Biochemist: A tyrosine sits among charged residues at one end of this site on the target, a co-chaperone DjlA N-terminal domain-containing protein. The binder is a 92-residue minibinder.

Target sequence: MLEWLKTNAAKARGTLAAEVAKYRNRTFMEAVANGCALMSAADGEIKSQEKLKMTGFIKGSAELKVFDLDEVIGVFSAACGKFEFDFQIGQAEALKAIGRIKGKDGEARLLVRVVCAVGASDGDFDAKEKAVGRVICLELGLNPADFQL

Starting binder: SNNFANESPAERAKRLFLAKIKRLALKYMKQFRKPLREAAKTAGLYKELKEFRRKIKALKASTLSNPKGQEILVSRIEAFMSFLDKVAALED

Predicted starting complex, target first:
Amino acid sequence: MLEWLKTNAAKARGTLAAEVAKYRNRTFMEAVANGCALMSAADGEIKSQEKLKMTGFIKGSAELKVFDLDEVIGVFSAACGKFEFDFQIGQAEALKAIGRIKGKDGEARLLVRVVCAVGASDGDFDAKEKAVGRVICLELGLNPADFQL
Amino acid sequence: SNNFANESPAERAKRLFLAKIKRLALKYMKQFRKPLREAAKTAGLYKELKEFRRKIKALKASTLSNPKGQEILVSRIEAFMSFLDKVAALED
Repeated sequence: MLEWLKTNAAKARGTLAAEVAKYRNRTFMEAVANGCALMSAADGEIKSQEKLKMTGFIKGSAELKVFDLDEVIGVFSAACGKFEFDFQIGQAEALKAIGRIKGKDGEARLLVRVVCAVGASDGDFDAKEKAVGRVICLELGLNPADFQL
Repeated sequence: SNNFANESPAERAKRLFLAKIKRLALKYMKQFRKPLREAAKTAGLYKELKEFRRKIKALKASTLSNPKGQEILVSRIEAFMSFLDKVAALED
């Protein structure tokens, strides 16, 4: 009975820890997906290449690889759909999702770097994309100069 | 109050996910109840288990639809995880 208790308590602890990690990292996942969507919309057209760049980051992230990629793509696509309906409202909602990680300095700085990498994915990082990056920095309380924005 | 009708798909997914975590924790508490109750040396742990069950079971679905209630559930789950660490470290 004691070995059963010890073994099964360790297993239960591990299972609960994994589920709690998904909850704790969901806000960061949603912020990344919304930031990537906002950056992808900078030229007025959203492309599948931005989804692939974003999902590559998710798969390589210790914090975010626990998420189903279809769910991450779903968050990205929902944000993009709002931009197509009404860009001002869609932008405000995306910035709200991004702003939920304000104060988590490591996550916020990583988000900006990832979003800028998405913006640079098909060539030079242009003025429209840099303007989006600056808006995201300001939402997060970060200095755009730290990211060459 | 219950605001499920105004809930976004993302808010619904979060609430249902936390409800899943709550159900999972209660399932484990049920599995540990009898083994902890049956030995005198674990009687204190059994008392702790009953209190964790009471505190977590008291959090209703409507509580999980707002950020404050979500934080309370997660905090109580993390405290239960620390309790499980104590059980896993038991010595003969």

How do they meet?

Structural biologist: The binder's first and fourth helices lie along a mostly helical stretch of the target, from Leu2 to Arg24, which includes that tyrosine, Tyr23. Every structure and outcome here is computed, with nothing measured at the bench. Each step makes replacements in the incumbent, the best design so far, and is judged against it.

Biochemist: Start with E78D/V87M. Binder Glu78 touches target Val20 and forms a salt bridge with Arg24, while Val87 rests on target Leu5 and Ala9.

Structural biologist: The result ties in silico, so the starting design stays. Asp78 keeps the bridge without touching Val20, and Met87 retains only Ala9. Both positions seem to tolerate a change in length.

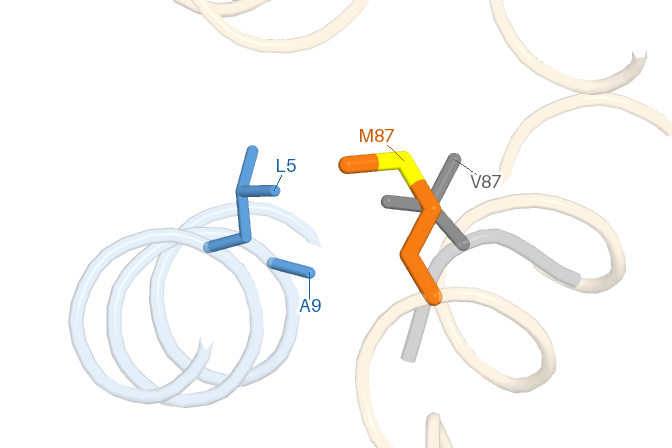
V87M beside target Leu5 and Ala9, with the old side chain gray, the new one orange and target residues blue. The close-ups each come from a single predicted structure, whose polar contacts are dashed; a bond that most other predictions lack is treated as absent in the text.

Biochemist: What about F17Y/E78W? Binder Phe17 lies against target Glu19, Lys22 and Tyr23, and Glu78 pairs with Arg24.

Structural biologist: By the model, binding is about as likely as before. Tyr17 adds a hydrogen bond to Glu19, while Trp78 gives up the salt bridge. A gain may offset a loss, or neither may matter much.

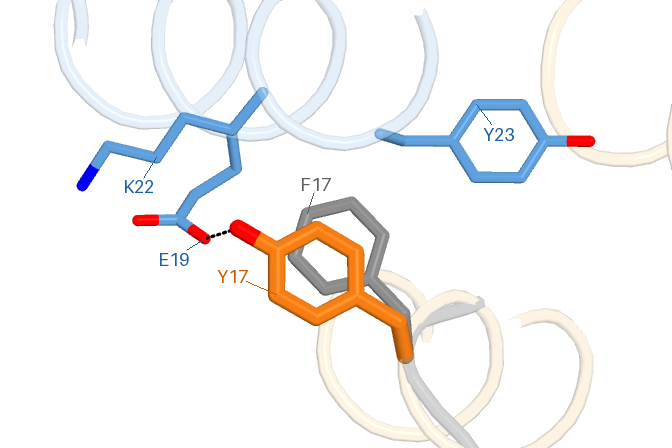
F17Y with target Glu19, Lys22 and Tyr23, the old binder overlaid on the new pose.

Biochemist: And I77M? Binder Ile77 only grazes target Leu16 and Val20.

Structural biologist: It draws level in silico. Methionine grazes the same pair, so its flexibility apparently buys no closer fit.

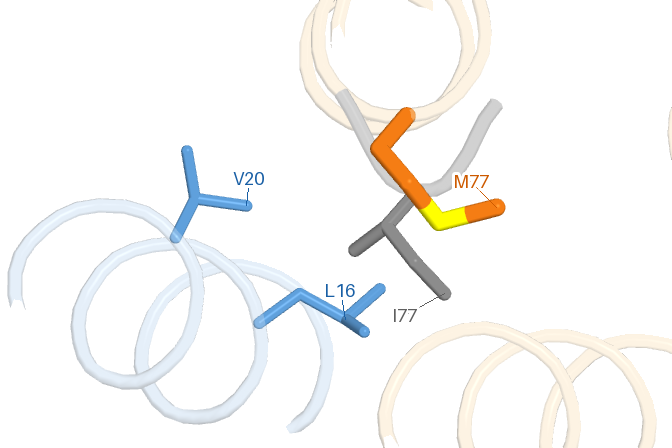
I77M near target Leu16 and Val20.

Biochemist: Next is F32I/E78I. Binder Phe32 covers target Trp4, Leu5, Asn8, Ala9 and Ala12, and Glu78 has its bridge to Arg24.

Structural biologist: The prediction hardly moves. Ile32 reaches only Leu5 and the bridge disappears, though binder Ala25 picks up target Leu16. The contacts don't explain why such losses cost so little.

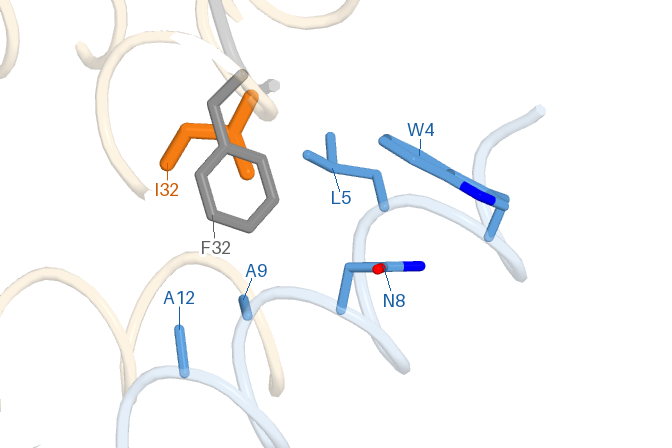
F32I with target Trp4, Leu5, Asn8, Ala9 and Ala12.

Biochemist: What does V87I do, where the binder's valine meets target Leu5 and Ala9?

Structural biologist: It matches the incumbent in silico. Isoleucine, one carbon larger, touches the same two residues, which suggests valine already does that job.

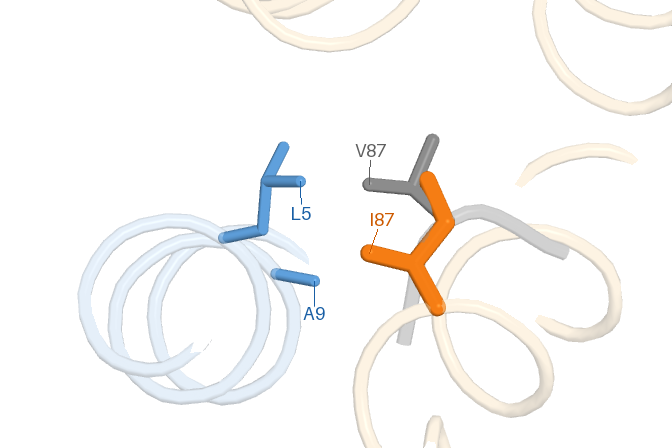
V87I against target Leu5 and Ala9.

Biochemist: Take F17K/K41Y. Binder Phe17 contacts target Glu19, Lys22 and Tyr23, and Lys41, in a loop, brushes target Leu2.

Structural biologist: The pair is no more or less likely to bind, by the model. Lys17 trades the ring's packing for a salt bridge to Glu19, perhaps an even exchange. Tyr41 remains peripheral.

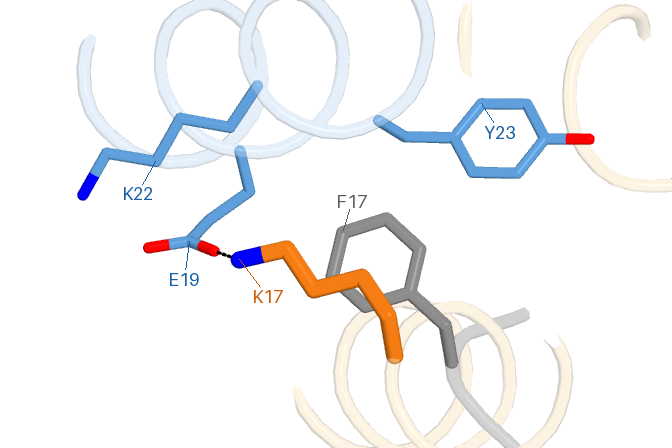
F17K with target Glu19, Lys22 and Tyr23.

Biochemist: How about K55L/V74M? Binder Lys55, on the second helix, has no lasting contact with the target, and Val74 leans on target Tyr23.

Structural biologist: The computed outcome is unchanged. Leu55 also stays clear of the target. Met74 adds Val20, but binder Glu78 loses it, so the contact may simply change hands.

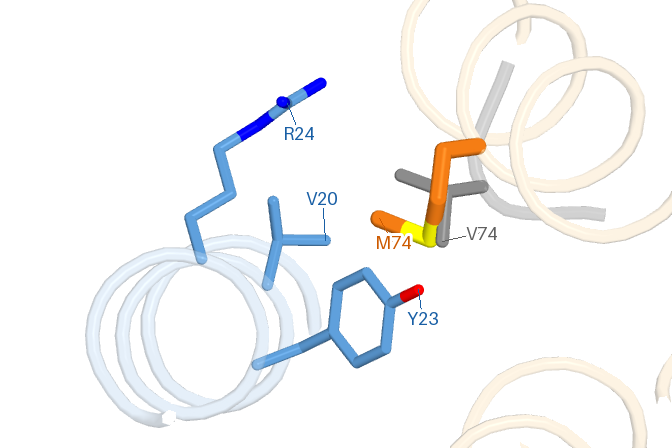
V74M near target Val20, Tyr23 and Arg24.

Biochemist: Now Y28E/A88N. Binder Tyr28 spans target Ala12, Thr15 and Leu16, and Ala88 sits against target Ala10.

Structural biologist: Neither side comes out ahead in silico. Glu28 keeps only Ala12, and Asn88 makes glancing contacts. Binder Leu24, Val74 and Ile77 gain packing nearby, which may compensate.

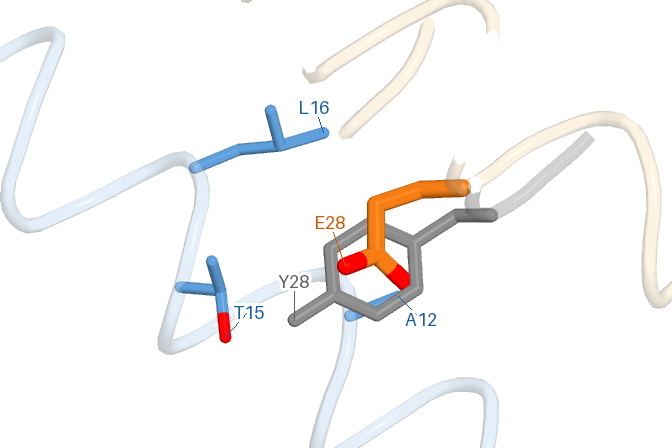
Y28E with target Ala12, Thr15 and Leu16.

Biochemist: And K20M/L90F? Binder Lys20 forms a salt bridge with target Glu19. Leu90 touches target Leu2, and its backbone hydrogen-bonds to Lys6.

Structural biologist: It performs on a par with the starting design in silico, which remains the incumbent. Met20 packs against Glu19 without the charge pairing. Phe90 keeps both contacts, plausibly because a backbone bond depends little on the side chain.

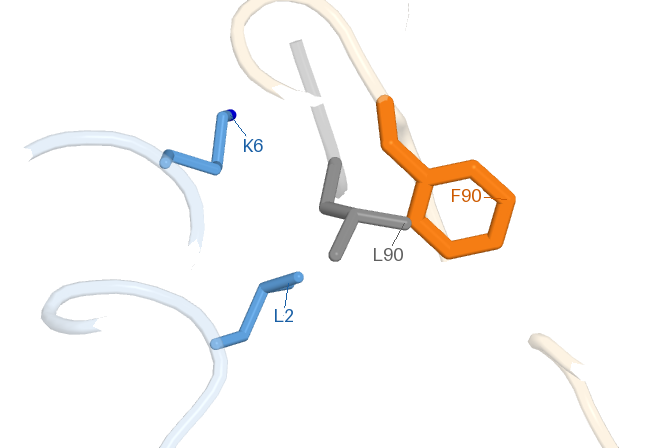
L90F beside target Leu2 and Lys6.

Biochemist: Then A10Q. Binder Ala10, on the first helix, scarcely reaches target Glu30.

Structural biologist: This one outperforms in silico and becomes the incumbent. Gln10 makes only light contact with target Glu30 and Arg100. A longer polar side chain may suit those charged surroundings, but the contacts don't really account for the gain.

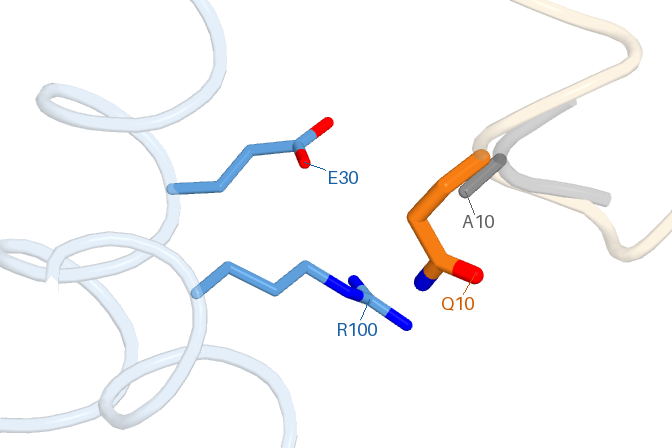
A10Q with target Glu30 and Arg100, the old binder overlaid on the new pose.

Biochemist: What follows from F17R/L36R? Binder Phe17 still lies on target Glu19, Lys22 and Tyr23, and Leu36 on target Leu5.

Structural biologist: The design is more likely to bind, by the model, and both replacements carry forward. Arg17 forms a salt bridge with Glu19 and still packs against Lys22 and Tyr23, despite the nearby positive charges of target Lys22 and Arg26. Arg36 leaves Leu5 and just skims Met1, while binder Ala13 gains target Arg26. Arginine at 17 may combine the ring's packing with lysine's charge, though this step can't apportion the credit.

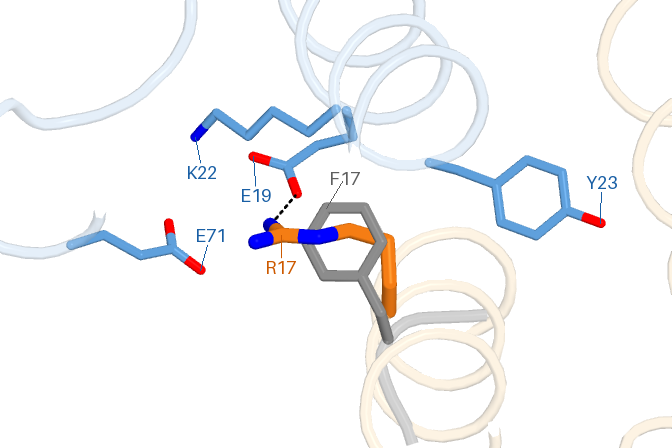
F17R among target Glu19, Lys22, Tyr23 and Glu71.

Biochemist: Consider P35R/E91Q. Binder Pro35 now rests on target Met1, and Glu91 has a faint contact with target Leu2.

Structural biologist: It underperforms in silico and is dropped. Arg35 packs on Trp4 instead, and Gln91 stays marginal. Binder Phe32 loses Ala12, Asp92 loses Leu2, and the binder's Glu71 loses a salt bridge to target Arg24. Swapping compact proline for a long charged residue may shift the fit, but either replacement could be responsible.

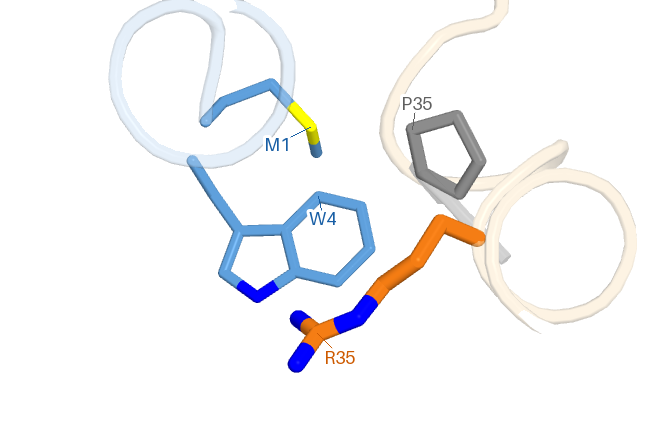
P35R with target Met1 and Trp4.

Biochemist: And R36L/E78D? Binder Arg36 skims target Met1, and Glu78 bridges to target Arg24.

Structural biologist: Binding becomes more likely, by the model, making this the incumbent. Leu36 returns to target Leu5, as does binder Pro35, and Asp78 keeps the bridge. Restored hydrophobic packing is the likelier reason, since E78D was earlier part of a tie, though neither is isolated. That would also point to Arg17 as the useful half of F17R/L36R.

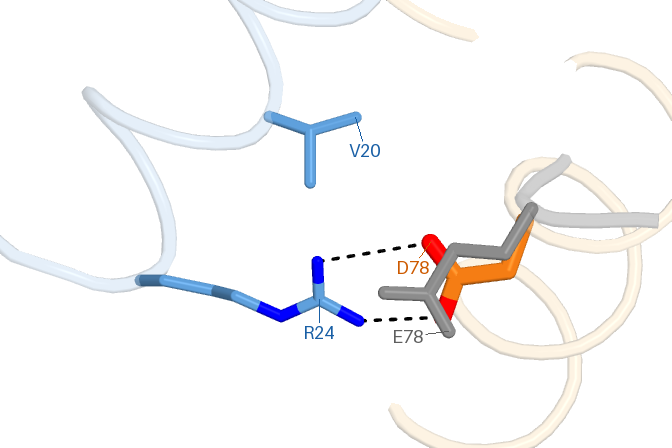
E78D near target Val20 and Arg24.

Biochemist: Next comes K14R/Q70R. Binder Lys14 packs against target Tyr23 and Arg26, and Gln70 hydrogen-bonds to Tyr23.

Structural biologist: The pair outperforms the incumbent in silico and takes its place. Arg14 keeps that packing and adds a hydrogen bond to target Thr27 and a salt bridge to Glu30, although it lies near target Arg26 and Arg100. Arg70 packs on Tyr23 instead of bonding to it. Arginine's broad, multi-donor tip probably helps at 14, but Arg70 may contribute too.

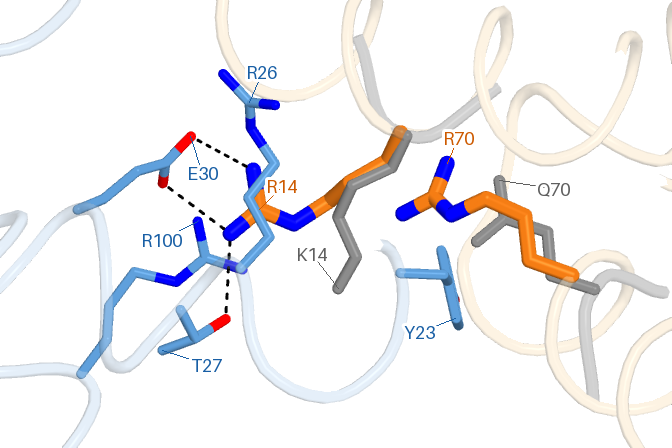
K14R and Q70R with target Tyr23, Arg26, Thr27, Glu30 and Arg100.

Biochemist: What about R17F/Y28W? Binder Arg17 now bridges to target Glu19 and Glu71 and packs on Lys22 and Tyr23. Tyr28 covers target Ala12, Thr15 and Leu16.

Structural biologist: It is far less likely to bind, by the model, so the incumbent stands. Phe17 keeps Lys22 and Tyr23 but loses both bridges, and Trp28 moves off Thr15 and Leu16 to lie on Lys11 and Ala12. Binder Ala13 and Arg14 also lose target Arg26. Missing charge pairs and an oversized ring could both be at fault.

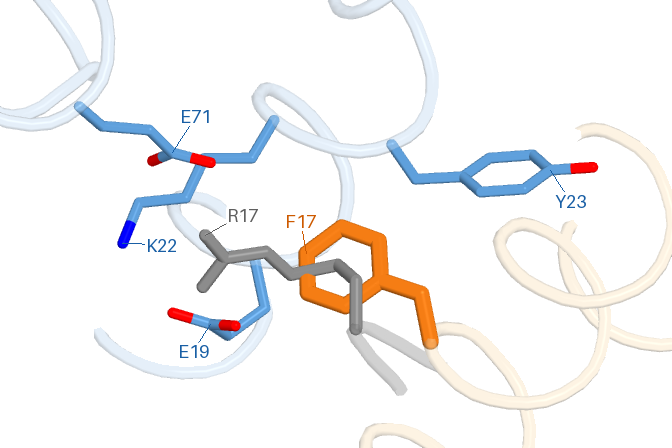
R17F with target Glu19, Lys22, Tyr23 and Glu71.

Biochemist: And Q10A/R14E? Binder Gln10 lightly touches target Glu30, Lys82 and Arg100, while Arg14 engages Tyr23, Arg26, Thr27 and Glu30.

Structural biologist: This version underperforms in silico and is set aside. Ala10 only brushes Arg100. Glu14 packs on and hydrogen-bonds to Tyr23 but loses the other partners, and binder Arg17 loses its bridge to Glu19. An acid probably sits poorly near target Glu30, though undoing the helpful A10Q could also explain the decline.

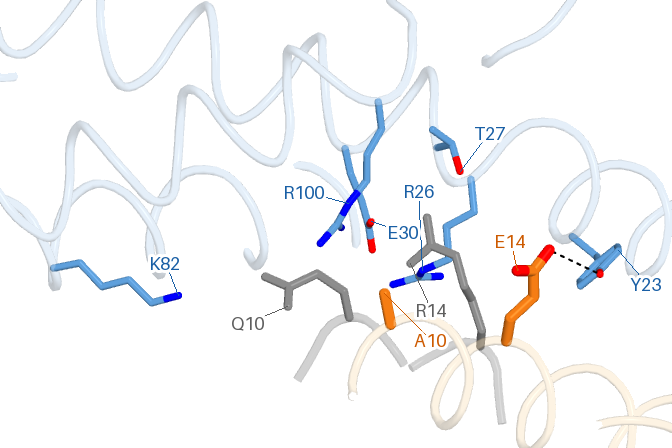
R14E and Q10A with target Tyr23, Arg26, Thr27, Glu30, Lys82 and Arg100.

Biochemist: How does A13G/Y28F fare? Binder Ala13 touches target Arg26, and Tyr28 lies over target Ala12, Thr15 and Leu16.

Structural biologist: It underperforms by a wide margin in silico and isn't kept. Phe28 retains all three contacts, whereas Gly13 hardly meets Arg26 and binder Arg14 stops packing on it. I suspect the glycine, which removes a methyl group and tends to loosen helices, but the lost tyrosine hydroxyl can't be excluded.

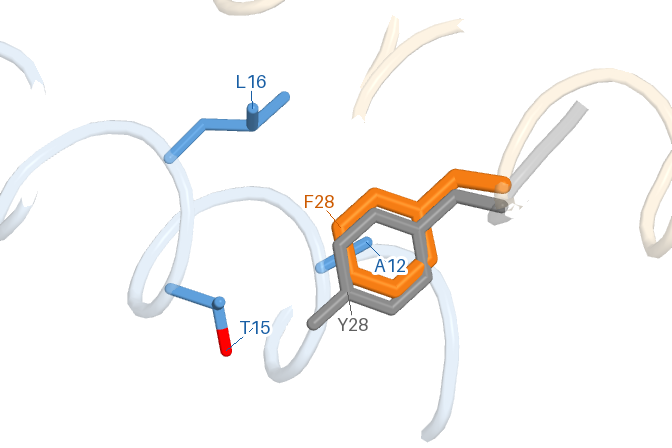
Y28F over target Ala12, Thr15 and Leu16.

Biochemist: Take R17E. Binder Arg17 pairs with target Glu19 and Glu71 and lies against Lys22 and Tyr23.

Structural biologist: By the model, that makes binding much less likely, and the incumbent stays. Glu17 keeps Tyr23 and finds a salt bridge with target Arg26, but loses both acidic partners and the packing on Lys22. As a lone replacement, it shows that this position matters in the prediction. The two target glutamates seem to count for more than the basic neighbors.

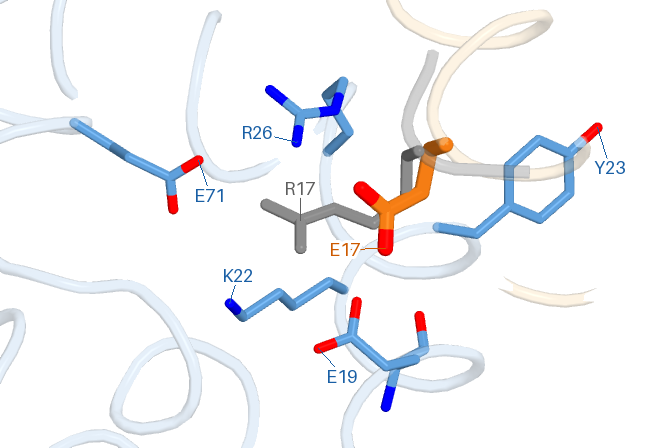
R17E among target Glu19, Lys22, Tyr23, Arg26 and Glu71.

Biochemist: Which design comes out best overall?

Structural biologist: The one carrying A10Q/K14R/F17R/Q70R/E78D, with Leu36 restored. It far outperforms the start in silico, and its interface is predicted with confidence.

Final binder: SNNFANESPQERARRLRLAKIKRLALKYMKQFRKPLREAAKTAGLYKELKEFRRKIKALKASTLSNPKGREILVSRIDAFMSFLDKVAALED

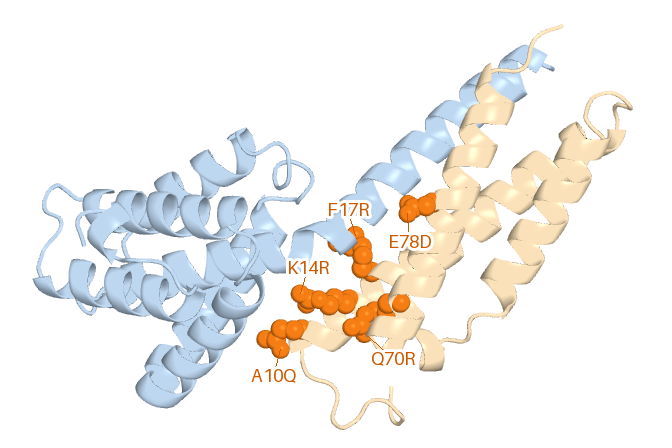
The final complex, with the target pale blue, the binder pale orange and side chains that differ from the start as orange spheres.

Biochemist: So what does this target want from a binder?

Structural biologist: The predictions favor a hydrophobic face with a charged end. Binder Tyr28, Phe32, Pro35, Leu36, Phe80, Met81, Leu84 and Val87 cover the target from Trp4 to Ala17, while Asp85 and Asp78 pair with target Arg13 and Arg24. Conservative changes there, such as V87I, bring no computed gain, and the bridge to Arg24 looks dispensable in the early designs.

Most of the predicted improvement comes with changes around target Tyr23. The best-supported choice is arginine at binder position 17, reaching target Glu19 and Glu71. The model also favors glutamine at 10 and, on evidence from paired replacements, arginine at 14 for target Thr27 and Glu30, with Arg70 accompanying it and alanine kept at 13.

Above all, the predictions argue against glutamate at 17. More tentatively, they disfavor glutamate at 14, glycine at 13, tryptophan at 28, and arginine at 35 or 36, where compact hydrophobic side chains appear to suit target Leu5.